How does a small helical protein hold on to a surface where greasy side chains lie among charged ones? Nonpolar groups gain from being hidden from water, while charges pay for burial unless they find a partner. Our target, a response regulator receiver from Desulfovibrionaceae, poses this problem at a site made of helix and loop.

The target sequence is: MRTLIVEDTLINQEFLRMIMSAWGECHVADCGERAVDVFAGALEVAPFDIVLMDVMLPGIDGLQTLERIRALEQSRGILPGDGIKAIITTALDEADRAAQLRDHGFAVSCLAKPVRQDAVERELRKFGLIG

The starting design, a 64-residue minibinder, is: MSEEVRQLLAILKKLKDFLKKGKRRDAYNYLYDNQAKIIRLVKTGKISGASQRELVSVIKEIAQ

Nothing here is measured: structures and outcomes alike come from computational prediction.

At the start, the binder's second helix faces target residues I11, F15 and M18 and the stretch from K113 to Q117. Its third helix lies against the target's L10, I11, E14 and M18. We compare each mutant with the reference, the best design up to that point, beginning with the starting design.

What does L31M do in the binder's second helix? The modelled interaction stays about the same, and we keep the reference. Methionine rests against the target's F15 and M18 just as leucine does. Elsewhere, binder Y32 gains a hydrogen bond to target D118 and binder I59 reaches F15, without evident benefit.

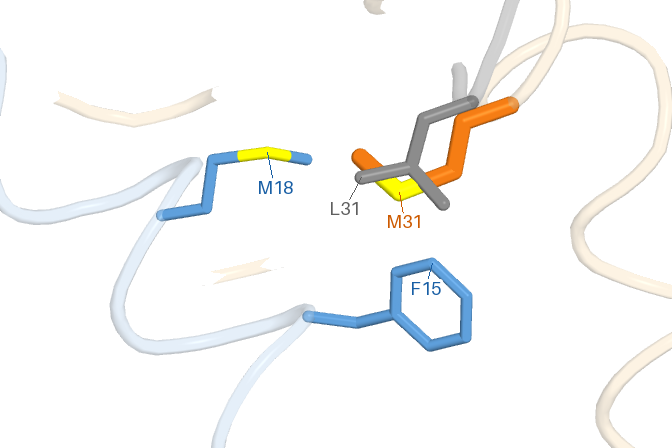
L31M beside target F15 and M18, with the old side chain gray, the new one orange and target residues blue. Here and below, any dashes link polar atoms that lie close in one sampled model; some don't hold up in repeat predictions, and the text doesn't count them.

What about L31K at the same position? It is predicted to impair binding severely. The binder no longer has a reliable placement, so there are no new contacts to read. Leucine and methionine both offer a nonpolar surface to target F15 and M18, whereas lysine would presumably bury a charge there.

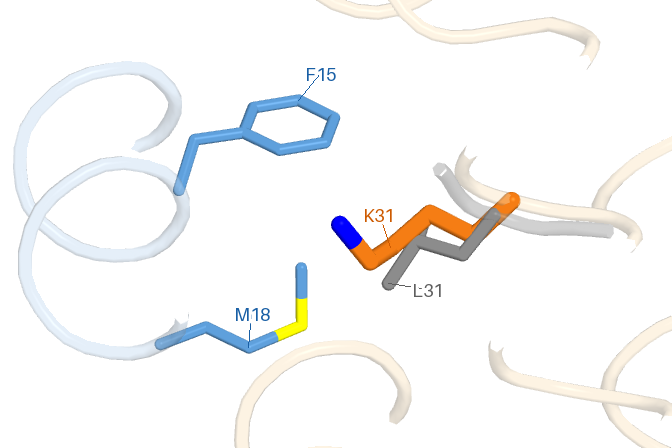
L31K laid onto the reference's pose, with target F15 and M18.

What happens when Y32F removes a hydroxyl from the second helix? The modelled interaction gets much stronger, and this mutant becomes the reference. Tyrosine lies against target R116 and Q117 and hydrogen bonds to the Q117 backbone. Phenylalanine instead settles among target F15, M18 and I19. Losing the hydroxyl probably lets the ring enter this nonpolar patch, which outweighs both the lost hydrogen bond and a lost contact between binder I39 and F15.

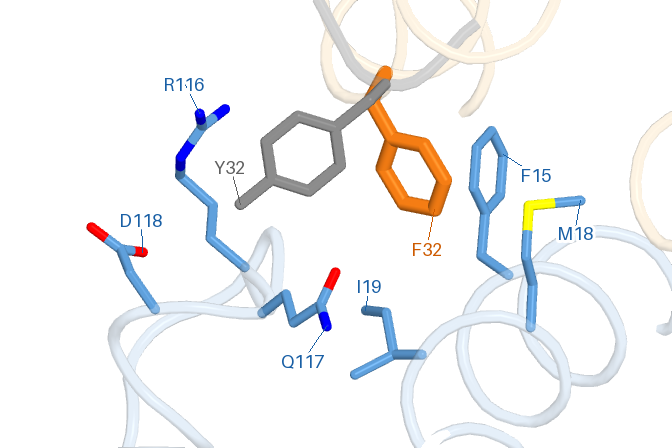
Y32F with target F15, M18, I19, R116, Q117 and D118.

How does a charge reversal in the third helix, K60E, fare? The calculation disfavors it. Lysine lies against target E14, and glutamate puts a negative charge beside that carboxylate. Repulsion is the likely cost, and K60 stays.

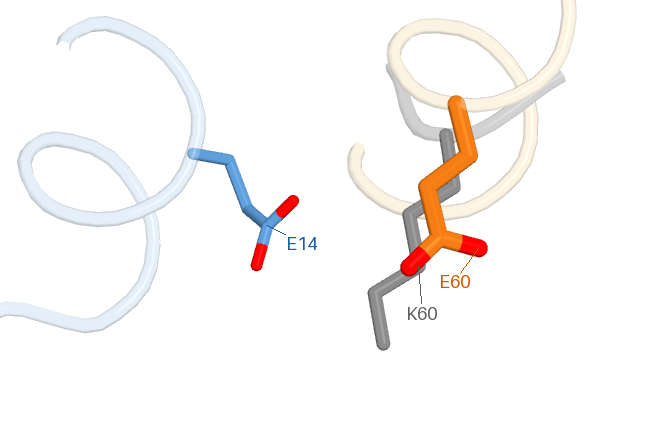
K60E next to target E14.

What comes of an aromatic ring in the second helix, I38F? This change is expected to hurt a great deal. Both side chains touch target F15, so the contacts alone do not explain the loss. Perhaps the rigid ring is too large for the space isoleucine occupies.

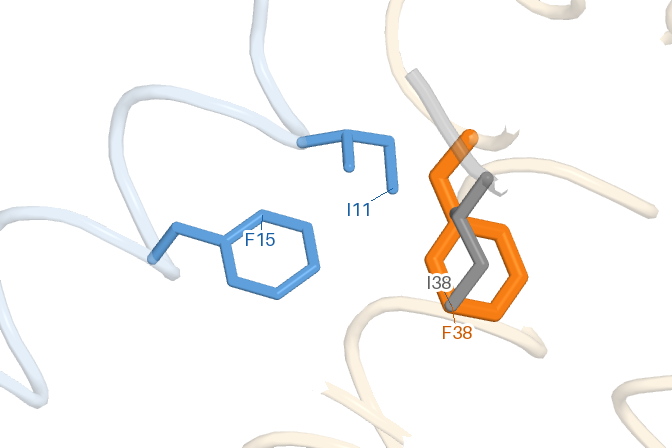
I38F with target I11 and F15.

What if two lysines become neutral, as in K43N/K60M? The modelled interaction gets weaker. In the second helix, K43 sits near the like charge of target K113, while asparagine makes no lasting contact. At binder position 60, methionine only grazes target E14. Loosening that contact may outweigh any relief from repulsion, although the pair does not separate the two effects.

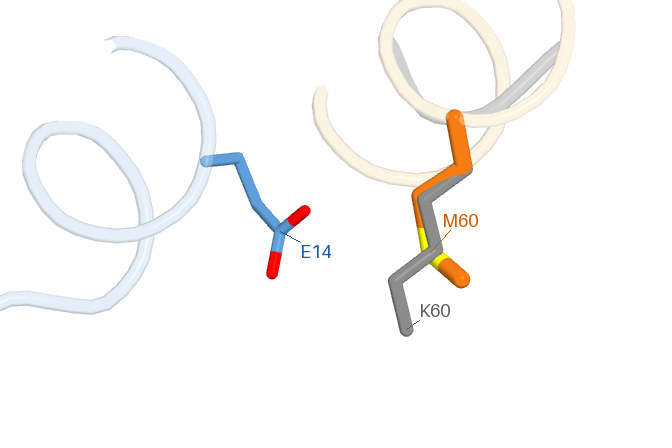
The K60M change beside target E14.

How does Q35W/I38A, which enlarges one second-helix side chain and shrinks another, turn out? It is strongly disfavored by the calculation, which finds no dependable bound arrangement. In the reference, Q35 touches target F15 and P114 and hydrogen bonds to the backbone of target V115, while I38 also leans on F15. Either change could undo this packing.

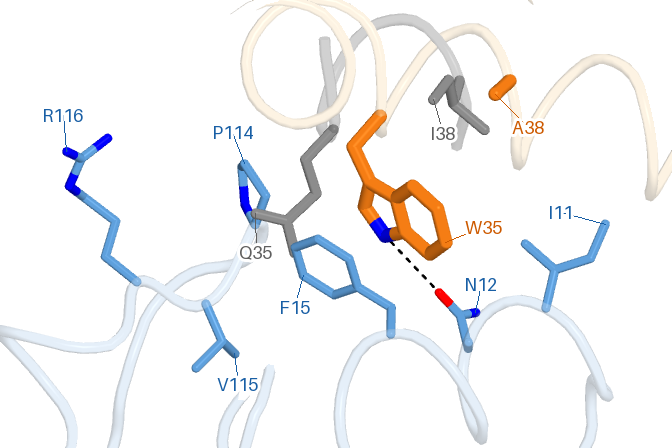
Q35W/I38A with target I11, N12, F15, P114, V115 and R116.

What is the effect of removing a methyl group with A36G? Predicted binding is essentially unchanged, and the reference keeps its alanine. This second-helix residue touches P114 in the target's loop, and glycine hardly reaches it, which suggests that the contact contributes little.

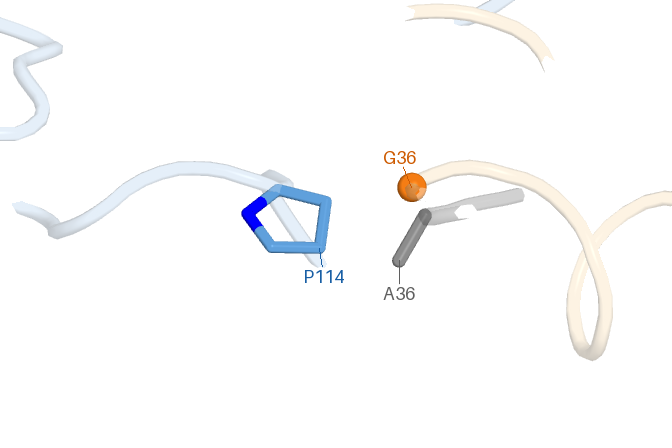
A36G beside target P114.

And V56W, in the third helix? It is predicted to impair binding. Valine contacts target L10 and E14, and tryptophan adds I11. Binder I38 and I39 also gain contact with I11, and I39 with target F15, but binder L55 loses its hold on I11. The large ring may rearrange its neighbors unfavorably, a reminder that more contacts need not mean a better fit.

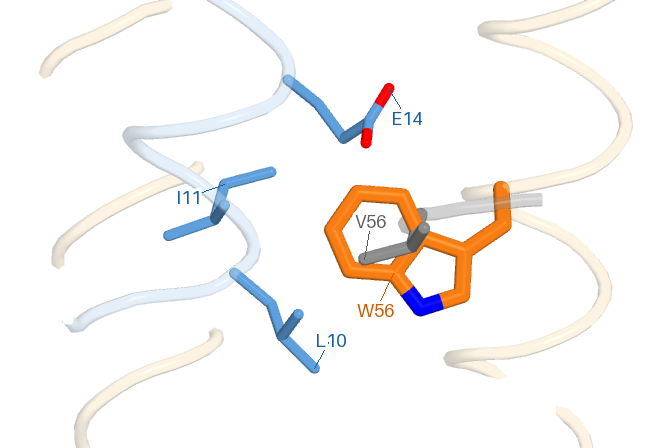
V56W with target L10, I11 and E14.

What do two methionines in the third helix, L55M/I59M, bring? They are predicted to improve binding greatly, and both pass into the reference. Position 55 stays on target I11. At position 59, isoleucine touches target E14 and M18, while methionine spans I11 and F15 as well. Binder Q52 now meets I11, and binder K60 forms a salt bridge with E14, though it also nears the positive target R17. Flexible, unbranched chains plausibly follow this surface more closely, but we cannot credit either change alone.

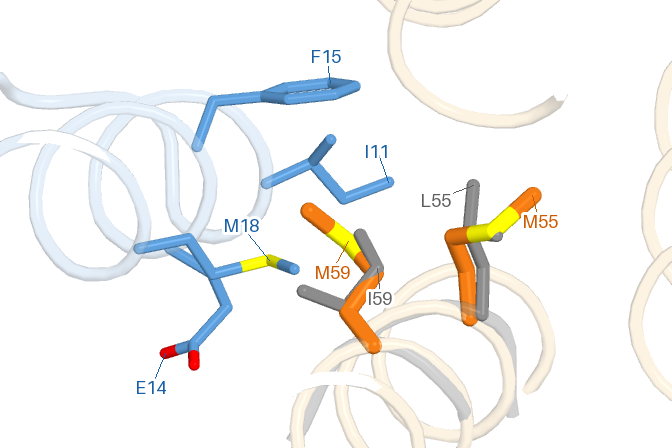
L55M/I59M with target I11, E14, F15 and M18.

Does it matter where a side chain branches, as in I39L? The calculation favors this mutant, and it becomes the reference. Isoleucine at this second-helix position only brushes target N12, whereas leucine sits against both N12 and F15. The two are isomers, so the gain probably comes from shape, with the branch farther from the backbone and nearer the target.

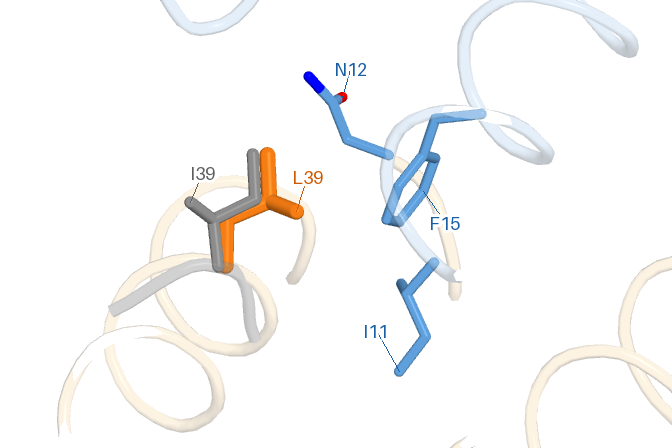
I39L with target I11, N12 and F15.

What should we expect from Q52V/M59R in the third helix? The modelled interaction gets far weaker, and the binder's position becomes uncertain. In the reference, Q52 touches target I11, and M59 covers I11, E14, F15 and M18. Arginine might seem a partner for E14, but its charge would lie over a mostly nonpolar surface. That is a plausible cause, though Q52V may share the blame.

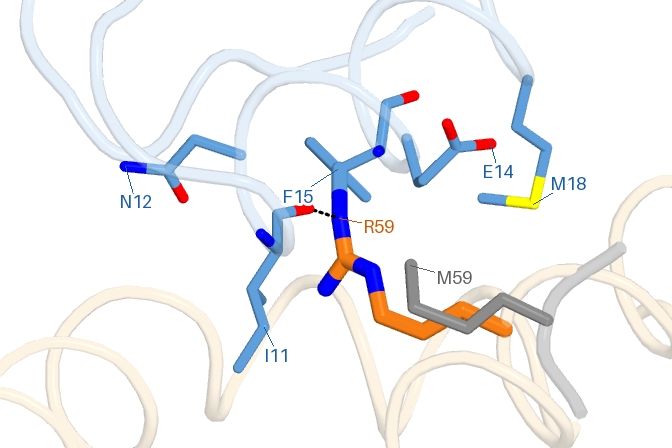
The M59R change with target I11, N12, E14, F15 and M18.

Where does F32Q/M59L, with a change in each contacting helix, leave us? It is expected to hurt badly. F32 by now lies against target F15, M18, I19 and R116, and its backbone hydrogen bonds to R116; glutamine merely skims M18 and R116. Leucine at 59 keeps target E14, F15 and M18 but misses I11. The hydrogen bond from binder Q35 to R116 disappears too, and binder K60 leaves both its E14 salt bridge and the vicinity of target R17. Thinner nonpolar cover at either position could contribute.

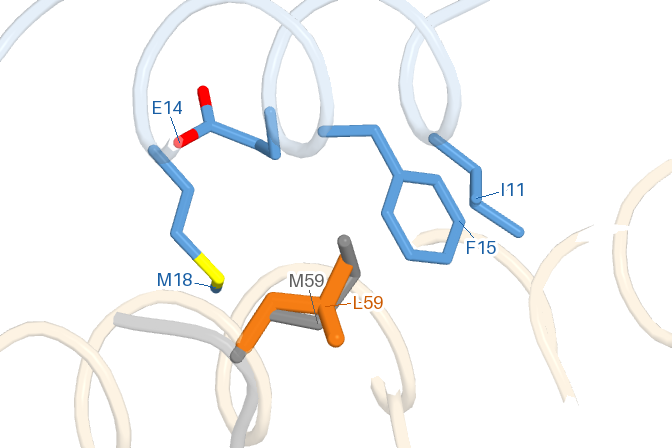
The M59L change with target I11, E14, F15 and M18.

How does another isomer swap, I38L, compare? The calculation has no real preference, so I38 stays. Isoleucine now touches target I11 and F15, and leucine retains only F15. Set beside I38F, this suggests that a medium aliphatic side chain matters more here than its exact branching.

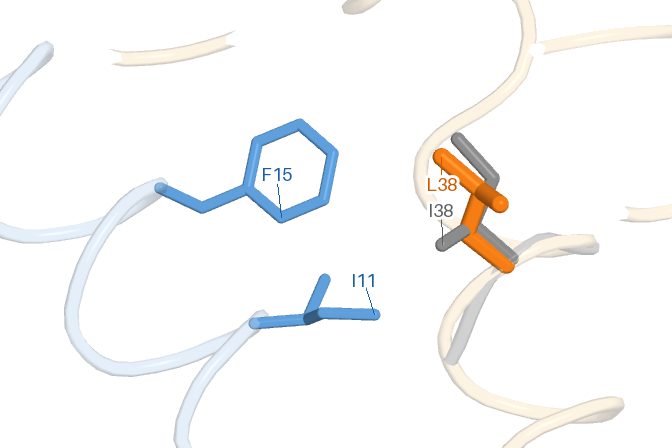
I38L with target I11 and F15.

What if F32I exchanges the ring for an aliphatic chain? The change is predicted to impair binding. Isoleucine makes only glancing contact with target F15 and gives up M18, I19 and R116. Binder Q35 again loses its bond to R116, and binder K60 its salt bridge. Being nonpolar is apparently not enough, and the ring's reach and flat face seem to count.

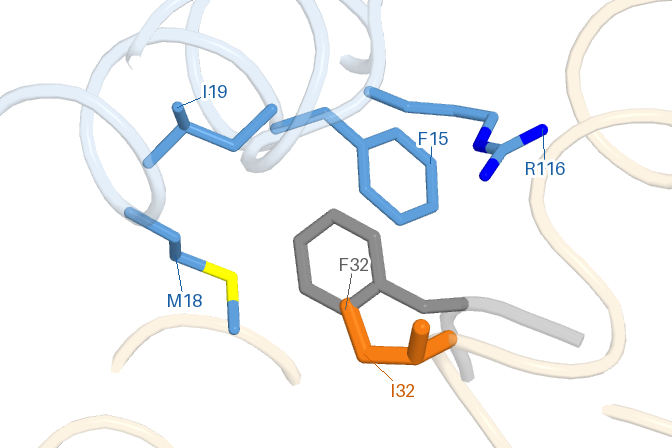
F32I with target F15, M18, I19 and R116.

And if a ring is added one turn along, in F32I/Q35W? This mutant is heavily disfavored by the calculation. Isoleucine does touch target F15, M18 and Q117 here. Tryptophan lies on target I11, N12 and F15, without glutamine's hydrogen bonds to V115 and R116. Binder A36 and L39 gain contact with target P114, but L39 leaves N12 and binder I38 loses both I11 and F15. The bulky ring probably shifts the helix, besides sacrificing polar links to the loop.

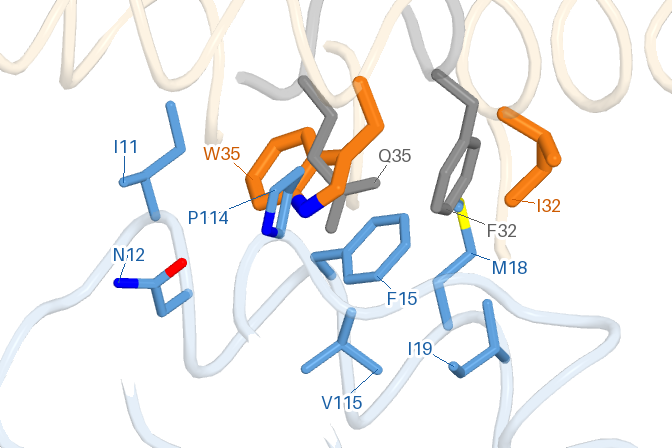
F32I/Q35W with target I11, N12, F15, M18, I19, P114 and V115.

What results from I38Y/V56F, which adds a ring to each helix? The modelled interaction gets much weaker, with no trustworthy docking arrangement. In the reference, I38 meets target I11 and F15, and V56 meets L10, I11 and E14. Crowding would fit the earlier I38F and V56W results, but we cannot apportion the loss.

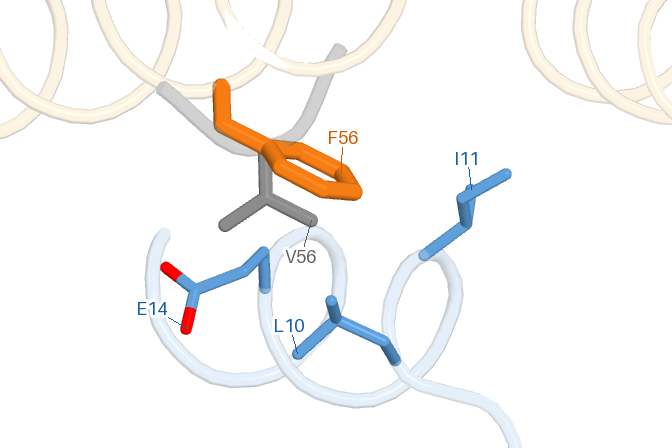
The V56F change with target L10, I11 and E14.

The best design of the series thus carries Y32F/I39L/L55M/I59M. It is predicted to bind far better than the starting design, and its interface is modelled with confidence.

Its sequence is: MSEEVRQLLAILKKLKDFLKKGKRRDAYNYLFDNQAKILRLVKTGKISGASQREMVSVMKEIAQ

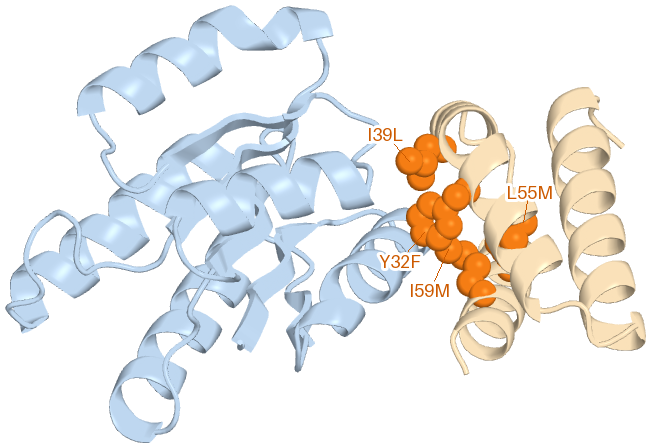
The whole final complex, with the target pale blue, the binder pale orange and the side chains that differ from the start as orange spheres.

So what does this target want from a binder? The predictions favor close nonpolar cover of its I11, F15, M18 and I19. On the binder's second helix, that means phenylalanine at 32, leucine or methionine at 31, isoleucine or leucine at 38, and leucine at 39. On the third, it means the methionine pair at 55 and 59, with a compact valine at 56. Around this patch, the favored design keeps polar partners: Q35 hydrogen bonds to the target's loop at V115 and R116, and K60 pairs with target E14.

The predictions argue against a positive charge at binder position 31 and probably at 59, a negative charge at 60, tyrosine or a smaller side chain at 32, and aromatic bulk at 38, 56 and probably 35. They favor side chains that match the shape of the nonpolar patch, with charges left at its rim beside a partner.